# Mutating a nanobody against a SnoaL-like protein

The target is a SnoaL-like domain-containing protein from Cupriavidus.

Target sequence: MTDMKSLAERLDRLEAAHAIRALKLRYLRACDDKDPEAMRACFVAEGAHIHYDRIGTFAGRDALVQCFAELACRPTLREMHFAGQGDIRVREDGTAEGSWDLAYLALDDASGSRTFLTGRYLDVYVRVEGAWVIRSTVFTTGLLSAGAG

Starting nanobody, numbered sequentially along the chain: QVQLQESGGGLVQAGGSLRLSCAASGRTYSISQVGWFRQAPGKEREFVATVYWLFHKPVYADFVKGRFTLSRDNAKNMVYLQMNSLKPEDTAVYYCGAPEEVSLEYRPENYDYWGQGTQVTVSS

Computed backbone of the complex, before any changes:
């Protein structure tokens, strides 16, 4: 008999990776859809560490959501976040980590300005009451092109 | 790392207009926000307007809203402040500044890079 505990652990890791990919997609879509509460729900309630290169460091999810609501939640700013496949590993302590390549496009209809940005997220995830949430996310920019026209 | 240079100041009659320019050079790809401040003699430097590079959102101080307009030309790394309906109380040295990280607080101490300033004088 193949070791049933080993098969269950492998299945748990696959299901965790699937759930974490869904979580990251929900976060990125919350950004694109201008949905601050959907964004907030992707993070631990307390103590999230968030550092976004060229934007800043946020202590906790509420600080990030405030910045997002004030600066990005405007109908004239159209954004699109495209994440790569995600390299996800469940740790032995039950947390998980993920590495994500990002391509980001934005157009501001009011100014005609355009932004193209790439970079990489390095994330840490925890399970809270059966659901995966982001505990830590660090984004480092790669390419940045911004201009009018 | 980042250098800022203002231009476009001068003497103008009340009710007139001026256009200030802020030219950025050096590590300009790292600039996330540019703001305008002004300082009249004997007063502290005060916020006038800011624009966020990534988010394309201008913010204005209450006393200048409706009279001043921010714009930018990303290809030239320029930020412009169009000042209309100028009043004698707008007389000041105008500075452009940029913080190392995006700031939602519009205070001078949150800004890390500054130009040398350009004088605007509004006569009655």

All structures and outcomes here are computed rather than measured, so real binding may differ.

## 1. S30W+H56L

According to the prediction, S30W+H56L makes the binder no better or worse at holding the target. Position 30, in CDR1, has no stable contact before or after. In CDR2, leucine gives up the histidine's packing against target D108 and S113 and its hydrogen bond to T115, suggesting these are dispensable. The starting design remains the incumbent, the best so far.

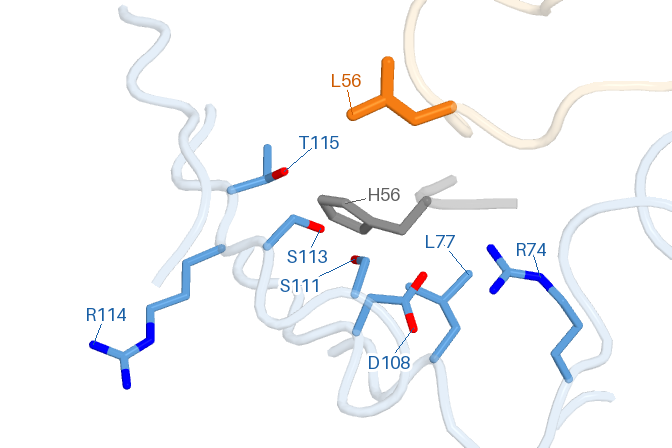
H56L near target D108, S113 and T115, with the old side chain gray, the new one orange and target residues blue. Each close-up shows one of several predicted models, with close polar atoms joined by dashes; the discussion ignores those that don't recur across predictions.

## 2. E101N

Following E101N, the binder is predicted to bind more strongly. In CDR3, glutamate only rests against target G56, whereas asparagine also meets T57 and hydrogen-bonds to its backbone. A neutral amide can donate as well as accept hydrogen bonds, which may suit this strand. This variant becomes the incumbent.

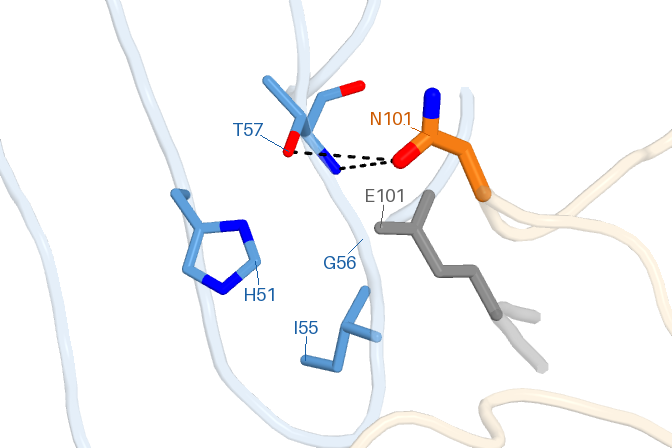
E101N beside target G56 and T57.

## 3. S32Q

For S32Q, the model expects binding to fall sharply. The CDR1 serine lies against target I55. Glutamine may be too large there, though the variant has no reliable pose to confirm this.

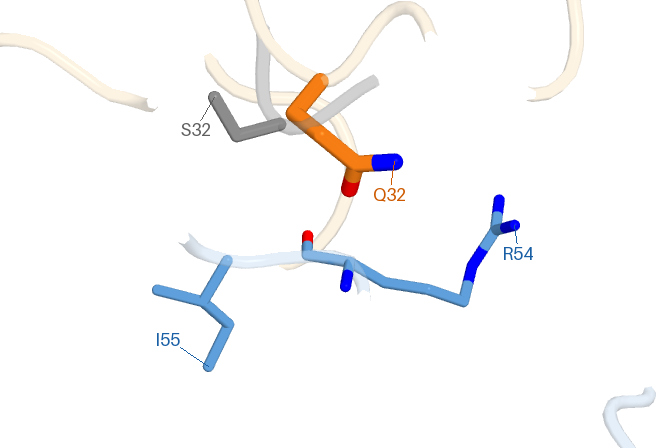
S32Q beside target R54 and I55.

## 4. L104V

With L104V in place, predicted binding is weaker than the incumbent's. The CDR3 leucine touches target Q66 and the helical residues E70 and L71. The variant's placement is uncertain, but valine plausibly lacks the reach to cover this patch.

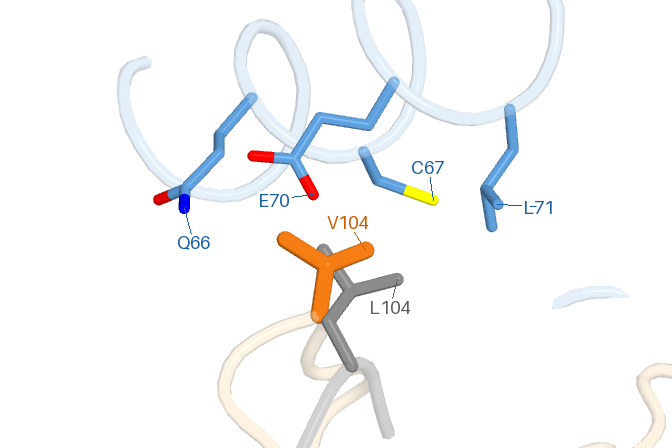
L104V near target Q66, E70 and L71.

## 5. L104E

If L104E is applied, binding is expected to drop steeply. Again no dependable pose emerges. A carboxylate would probably sit poorly beside the target's acidic E70 and nonpolar L71, so both shape and hydrophobicity seem to matter here.

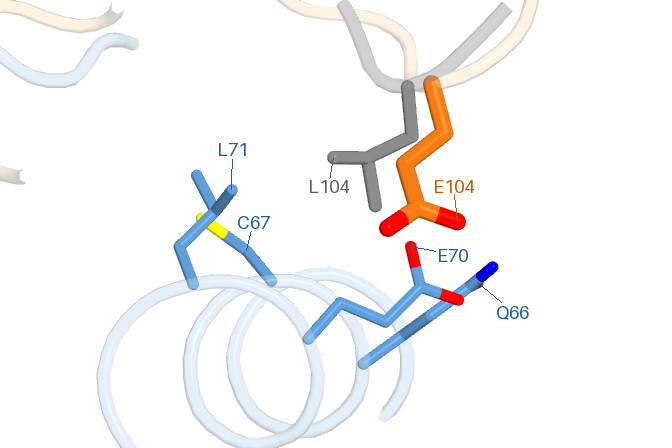
L104E laid onto the earlier design's pose, near target E70 and L71.

## 6. K57R

According to the prediction, K57R leaves the binder's hold about the same. This CDR2 position keeps its hydrogen bond to the target's E70 backbone and its contact with R74, but leaves L71. Binder I31 gains a backbone hydrogen bond to target R54. The changes may offset each other, and the incumbent keeps lysine.

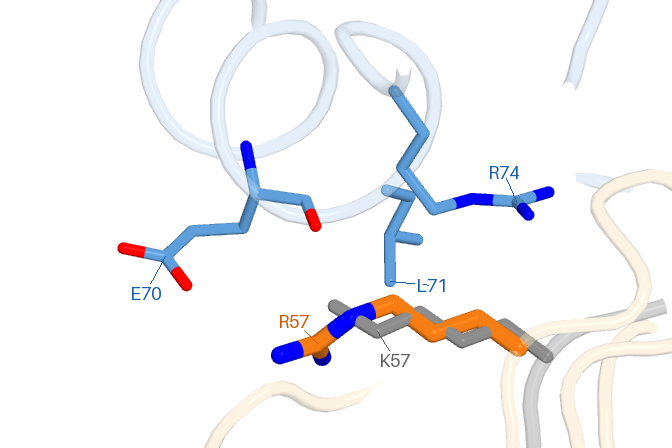
K57R near target E70, L71 and R74.

## 7. S32Y+F55Y

Following S32Y+F55Y, predicted binding is far weaker. In the incumbent, S32 touches target I55, while F55 in CDR2 nestles against target I55, L71 and A72. Crowding at 32 or a hydroxyl in that nonpolar patch could be responsible, but the pose is unreliable and the two effects cannot be separated.

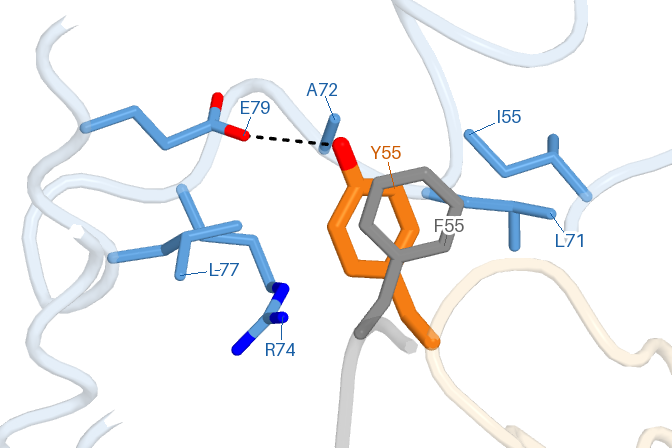
F55Y among target I55, L71, A72 and L77.

## 8. Y52L

For Y52L, the model expects binding to fall. Either CDR2 side chain touches target L71, but other contacts rearrange. Binder T28 loses its backbone hydrogen bond to target R54, and binder K57 and N101 lose some packing, while binder S32 and V102 gain hydrogen bonds. These mixed changes offer no clear explanation.

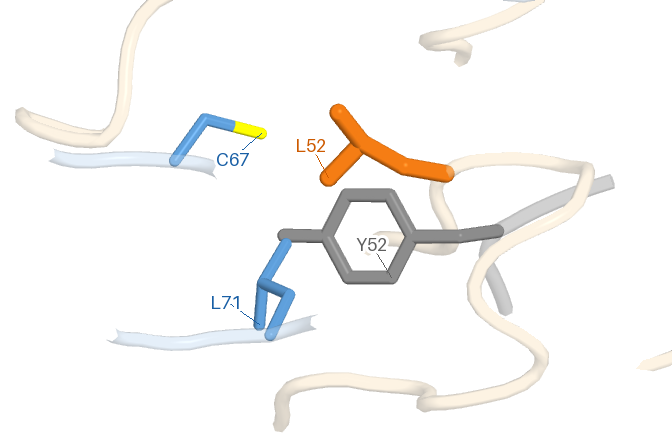
Y52L beside target C67 and L71.

## 9. S32G

With S32G in place, the binder is predicted to engage the target better than the incumbent does. Serine presses on target I55, whereas glycine only grazes R54 and I55. The benefit may come from extra room or backbone freedom in CDR1, consistent with glutamine's poor showing. S32G is carried forward.

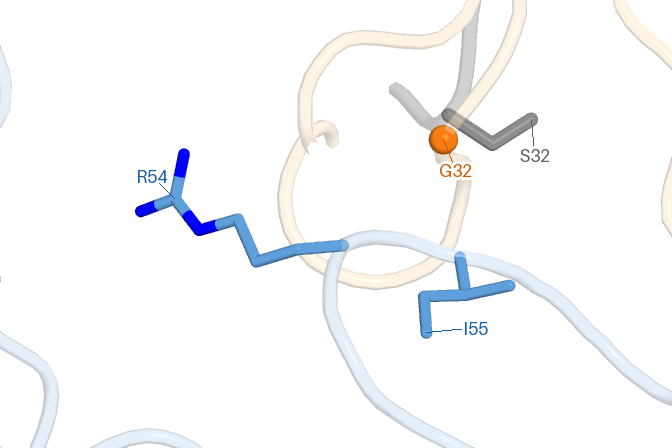
S32G beside target R54 and I55.

## 10. Y29D

If Y29D is applied, binding is expected to go up. This CDR1 position retains its contact with target D53 and its backbone pairing with R54. Aspartate adds a salt bridge to target R54 and a hydrogen bond to T141, which may compensate for the like charge of nearby D53. The mutation joins the incumbent.

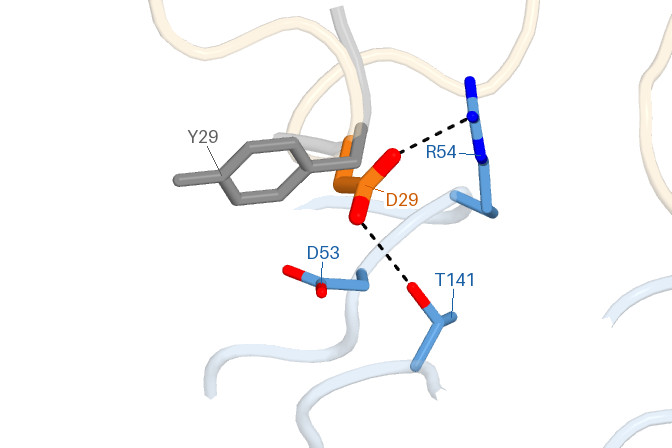
Y29D near target D53, R54 and T141.

## 11. F55E

According to the prediction, F55E makes the binder far worse at holding the target. The ring's contacts with target I55, L71, A72 and L77 give way to a salt bridge with R74 and a like-charge approach to D108. Binder D29 and W53 also lose contacts. An ion pair apparently cannot replace this hydrophobic packing.

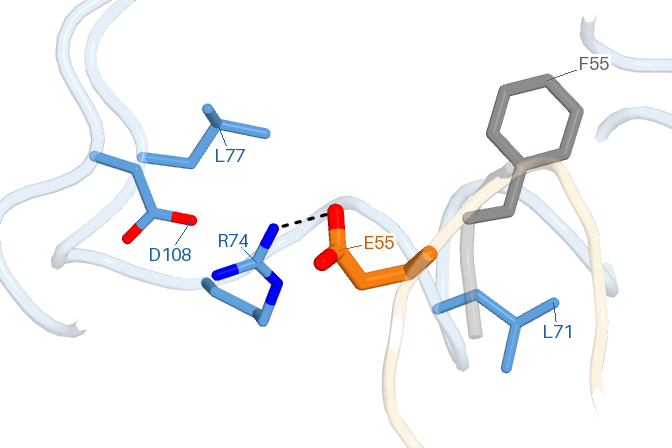
F55E near target L71, R74, L77 and D108, with the old binder laid onto the new pose.

## 12. S30R

Following S30R, the binder is predicted to bind about as strongly as before. Serine skims target D53, while arginine lies against H51, and binder Y52 gains contact with target L71. Meanwhile binder D29 loses its salt bridge and its bond to target T141, possibly cancelling those gains. The incumbent stands.

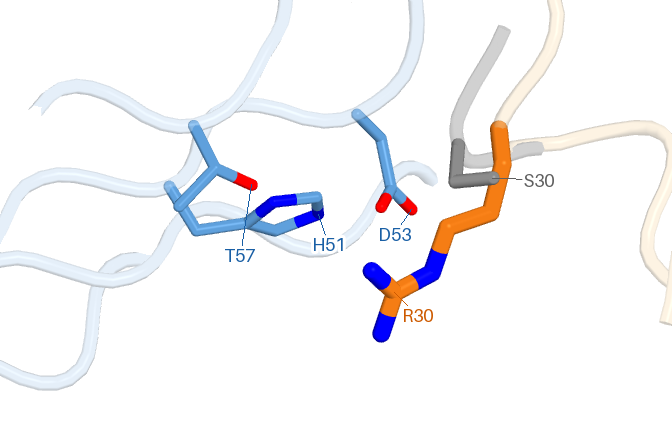
S30R near target H51 and D53.

## 13. K57R

For K57R on the present incumbent, the model expects binding to rise. Lysine now only brushes target D108 and S111, and arginine has no persistent partner, so the contacts do not explain the gain. The contrast with variant 6 suggests that a mutation's effect depends on its background. R57 is adopted.

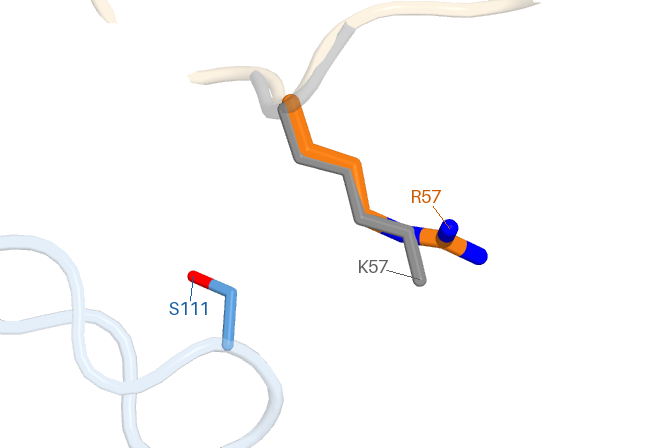
K57R near target S111.

## 14. R57N+E100G

With R57N+E100G in place, modelled binding is stronger than the incumbent's. Unlike arginine, the short amide at 57 hydrogen-bonds to target D108 and S111. Position 100 in CDR3 remains in marginal contact with target I55 and G56, and binder D29 gains packing against target D53. Either the new bonds or the removal of glutamate could help, and both mutations are kept.

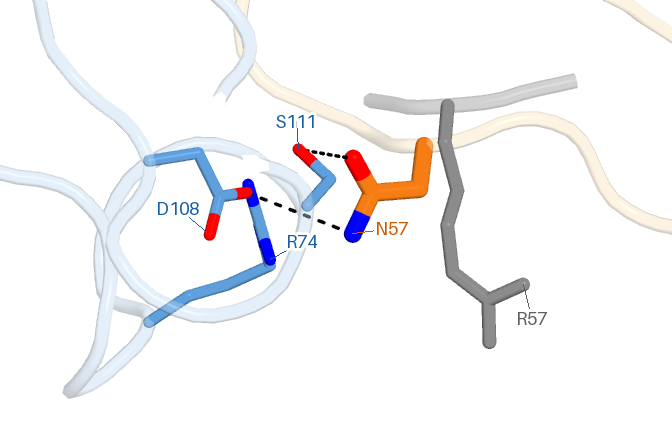
R57N near target R74, D108 and S111.

## 15. L54Y

If L54Y is applied, binding is expected to go down sharply. The CDR2 leucine sits against target R54 and I55. Tyrosine keeps the former but trades I55 for T115 and L117, while binder D29 loses its salt bridge and its bond to target T141. The larger ring may disturb the fit of CDR1.

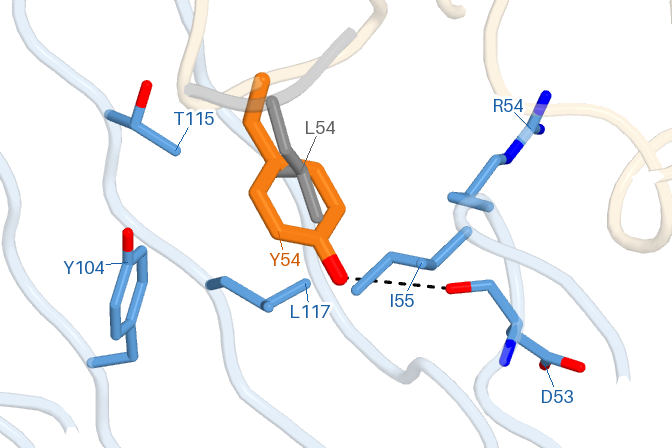
L54Y among target R54, I55, T115 and L117.

## 16. G32F

According to the prediction, G32F greatly weakens the binder's hold. Glycine scarcely meets target R54, whereas phenylalanine contacts H51, R54, I55 and G56. Despite further gains elsewhere, binder T28 loses its hydrogen bond and D29 its salt bridge to target R54. Bulk here seems to dislodge CDR1, so added contact need not mean a better fit.

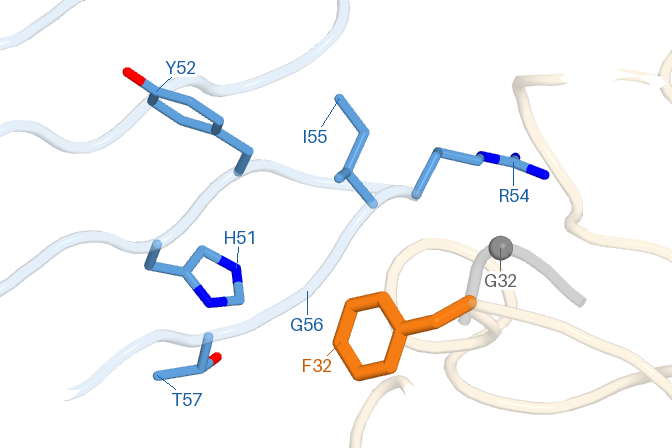
G32F among target H51, R54, I55 and G56.

## 17. N101E

Following N101E, the binder is predicted to bind much more weakly. Asparagine contacts target G56 and F58 and bonds to the T57 backbone, while glutamate only skims T57 and A59. The pose shifts: binder V102 pairs with target T57, and binder T28 and I31 lose their bonds to target R54. As in variant 2, the amide appears to suit this strand better.

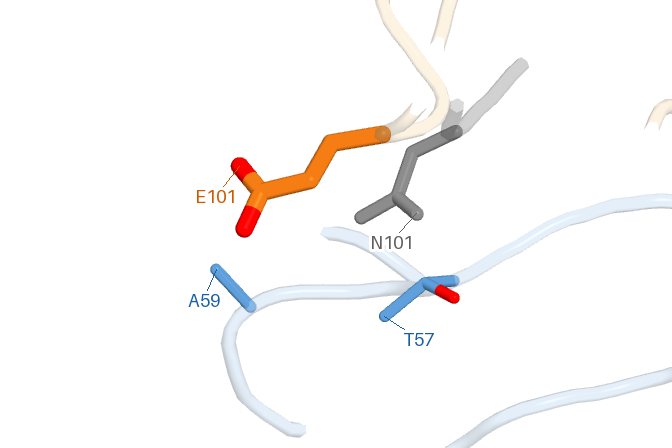
N101E near target T57 and A59, with the old binder laid onto the new pose.

## What the predictions favor

The best design is variant 14, which carries Y29D+S32G+K57N+E100G+E101N relative to the start. It is predicted to bind far better than the starting nanobody, with a confidently modelled interface.

Final sequence: QVQLQESGGGLVQAGGSLRLSCAASGRTDSIGQVGWFRQAPGKEREFVATVYWLFHNPVYADFVKGRFTLSRDNAKNMVYLQMNSLKPEDTAVYYCGAPGNVSLEYRPENYDYWGQGTQVTVSS

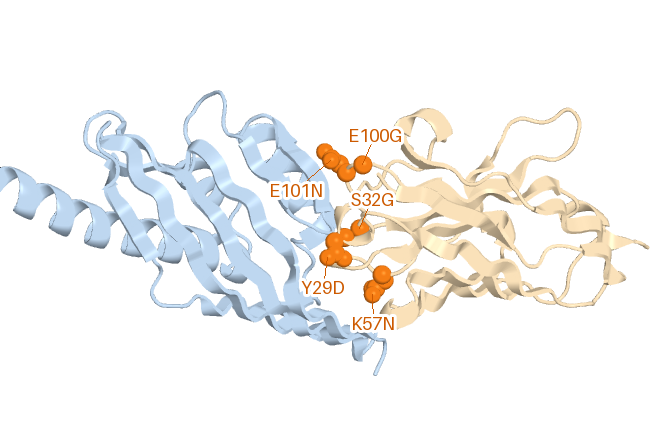
The final complex, with the target pale blue, the binder pale orange and side chains that differ from the start as orange spheres.

The predictions favor a hydrophobic center over target I55 and L71, formed by binder Y52, L54, F55, V102 and L104. Around it they favor short polar side chains: aspartate at 29 for target R54 and T141, asparagine at 101 for the target's T57 backbone, and possibly asparagine at 57 for target D108 and S111, tested only alongside glycine at 100. Glycine is preferred at binder position 32, perhaps letting the CDR1 backbone settle against target R54.

On the binder, the predictions argue against bulk at 32, tyrosine at 54, leucine at 52, the shorter valine at 104, and glutamate at 55, 101 or 104.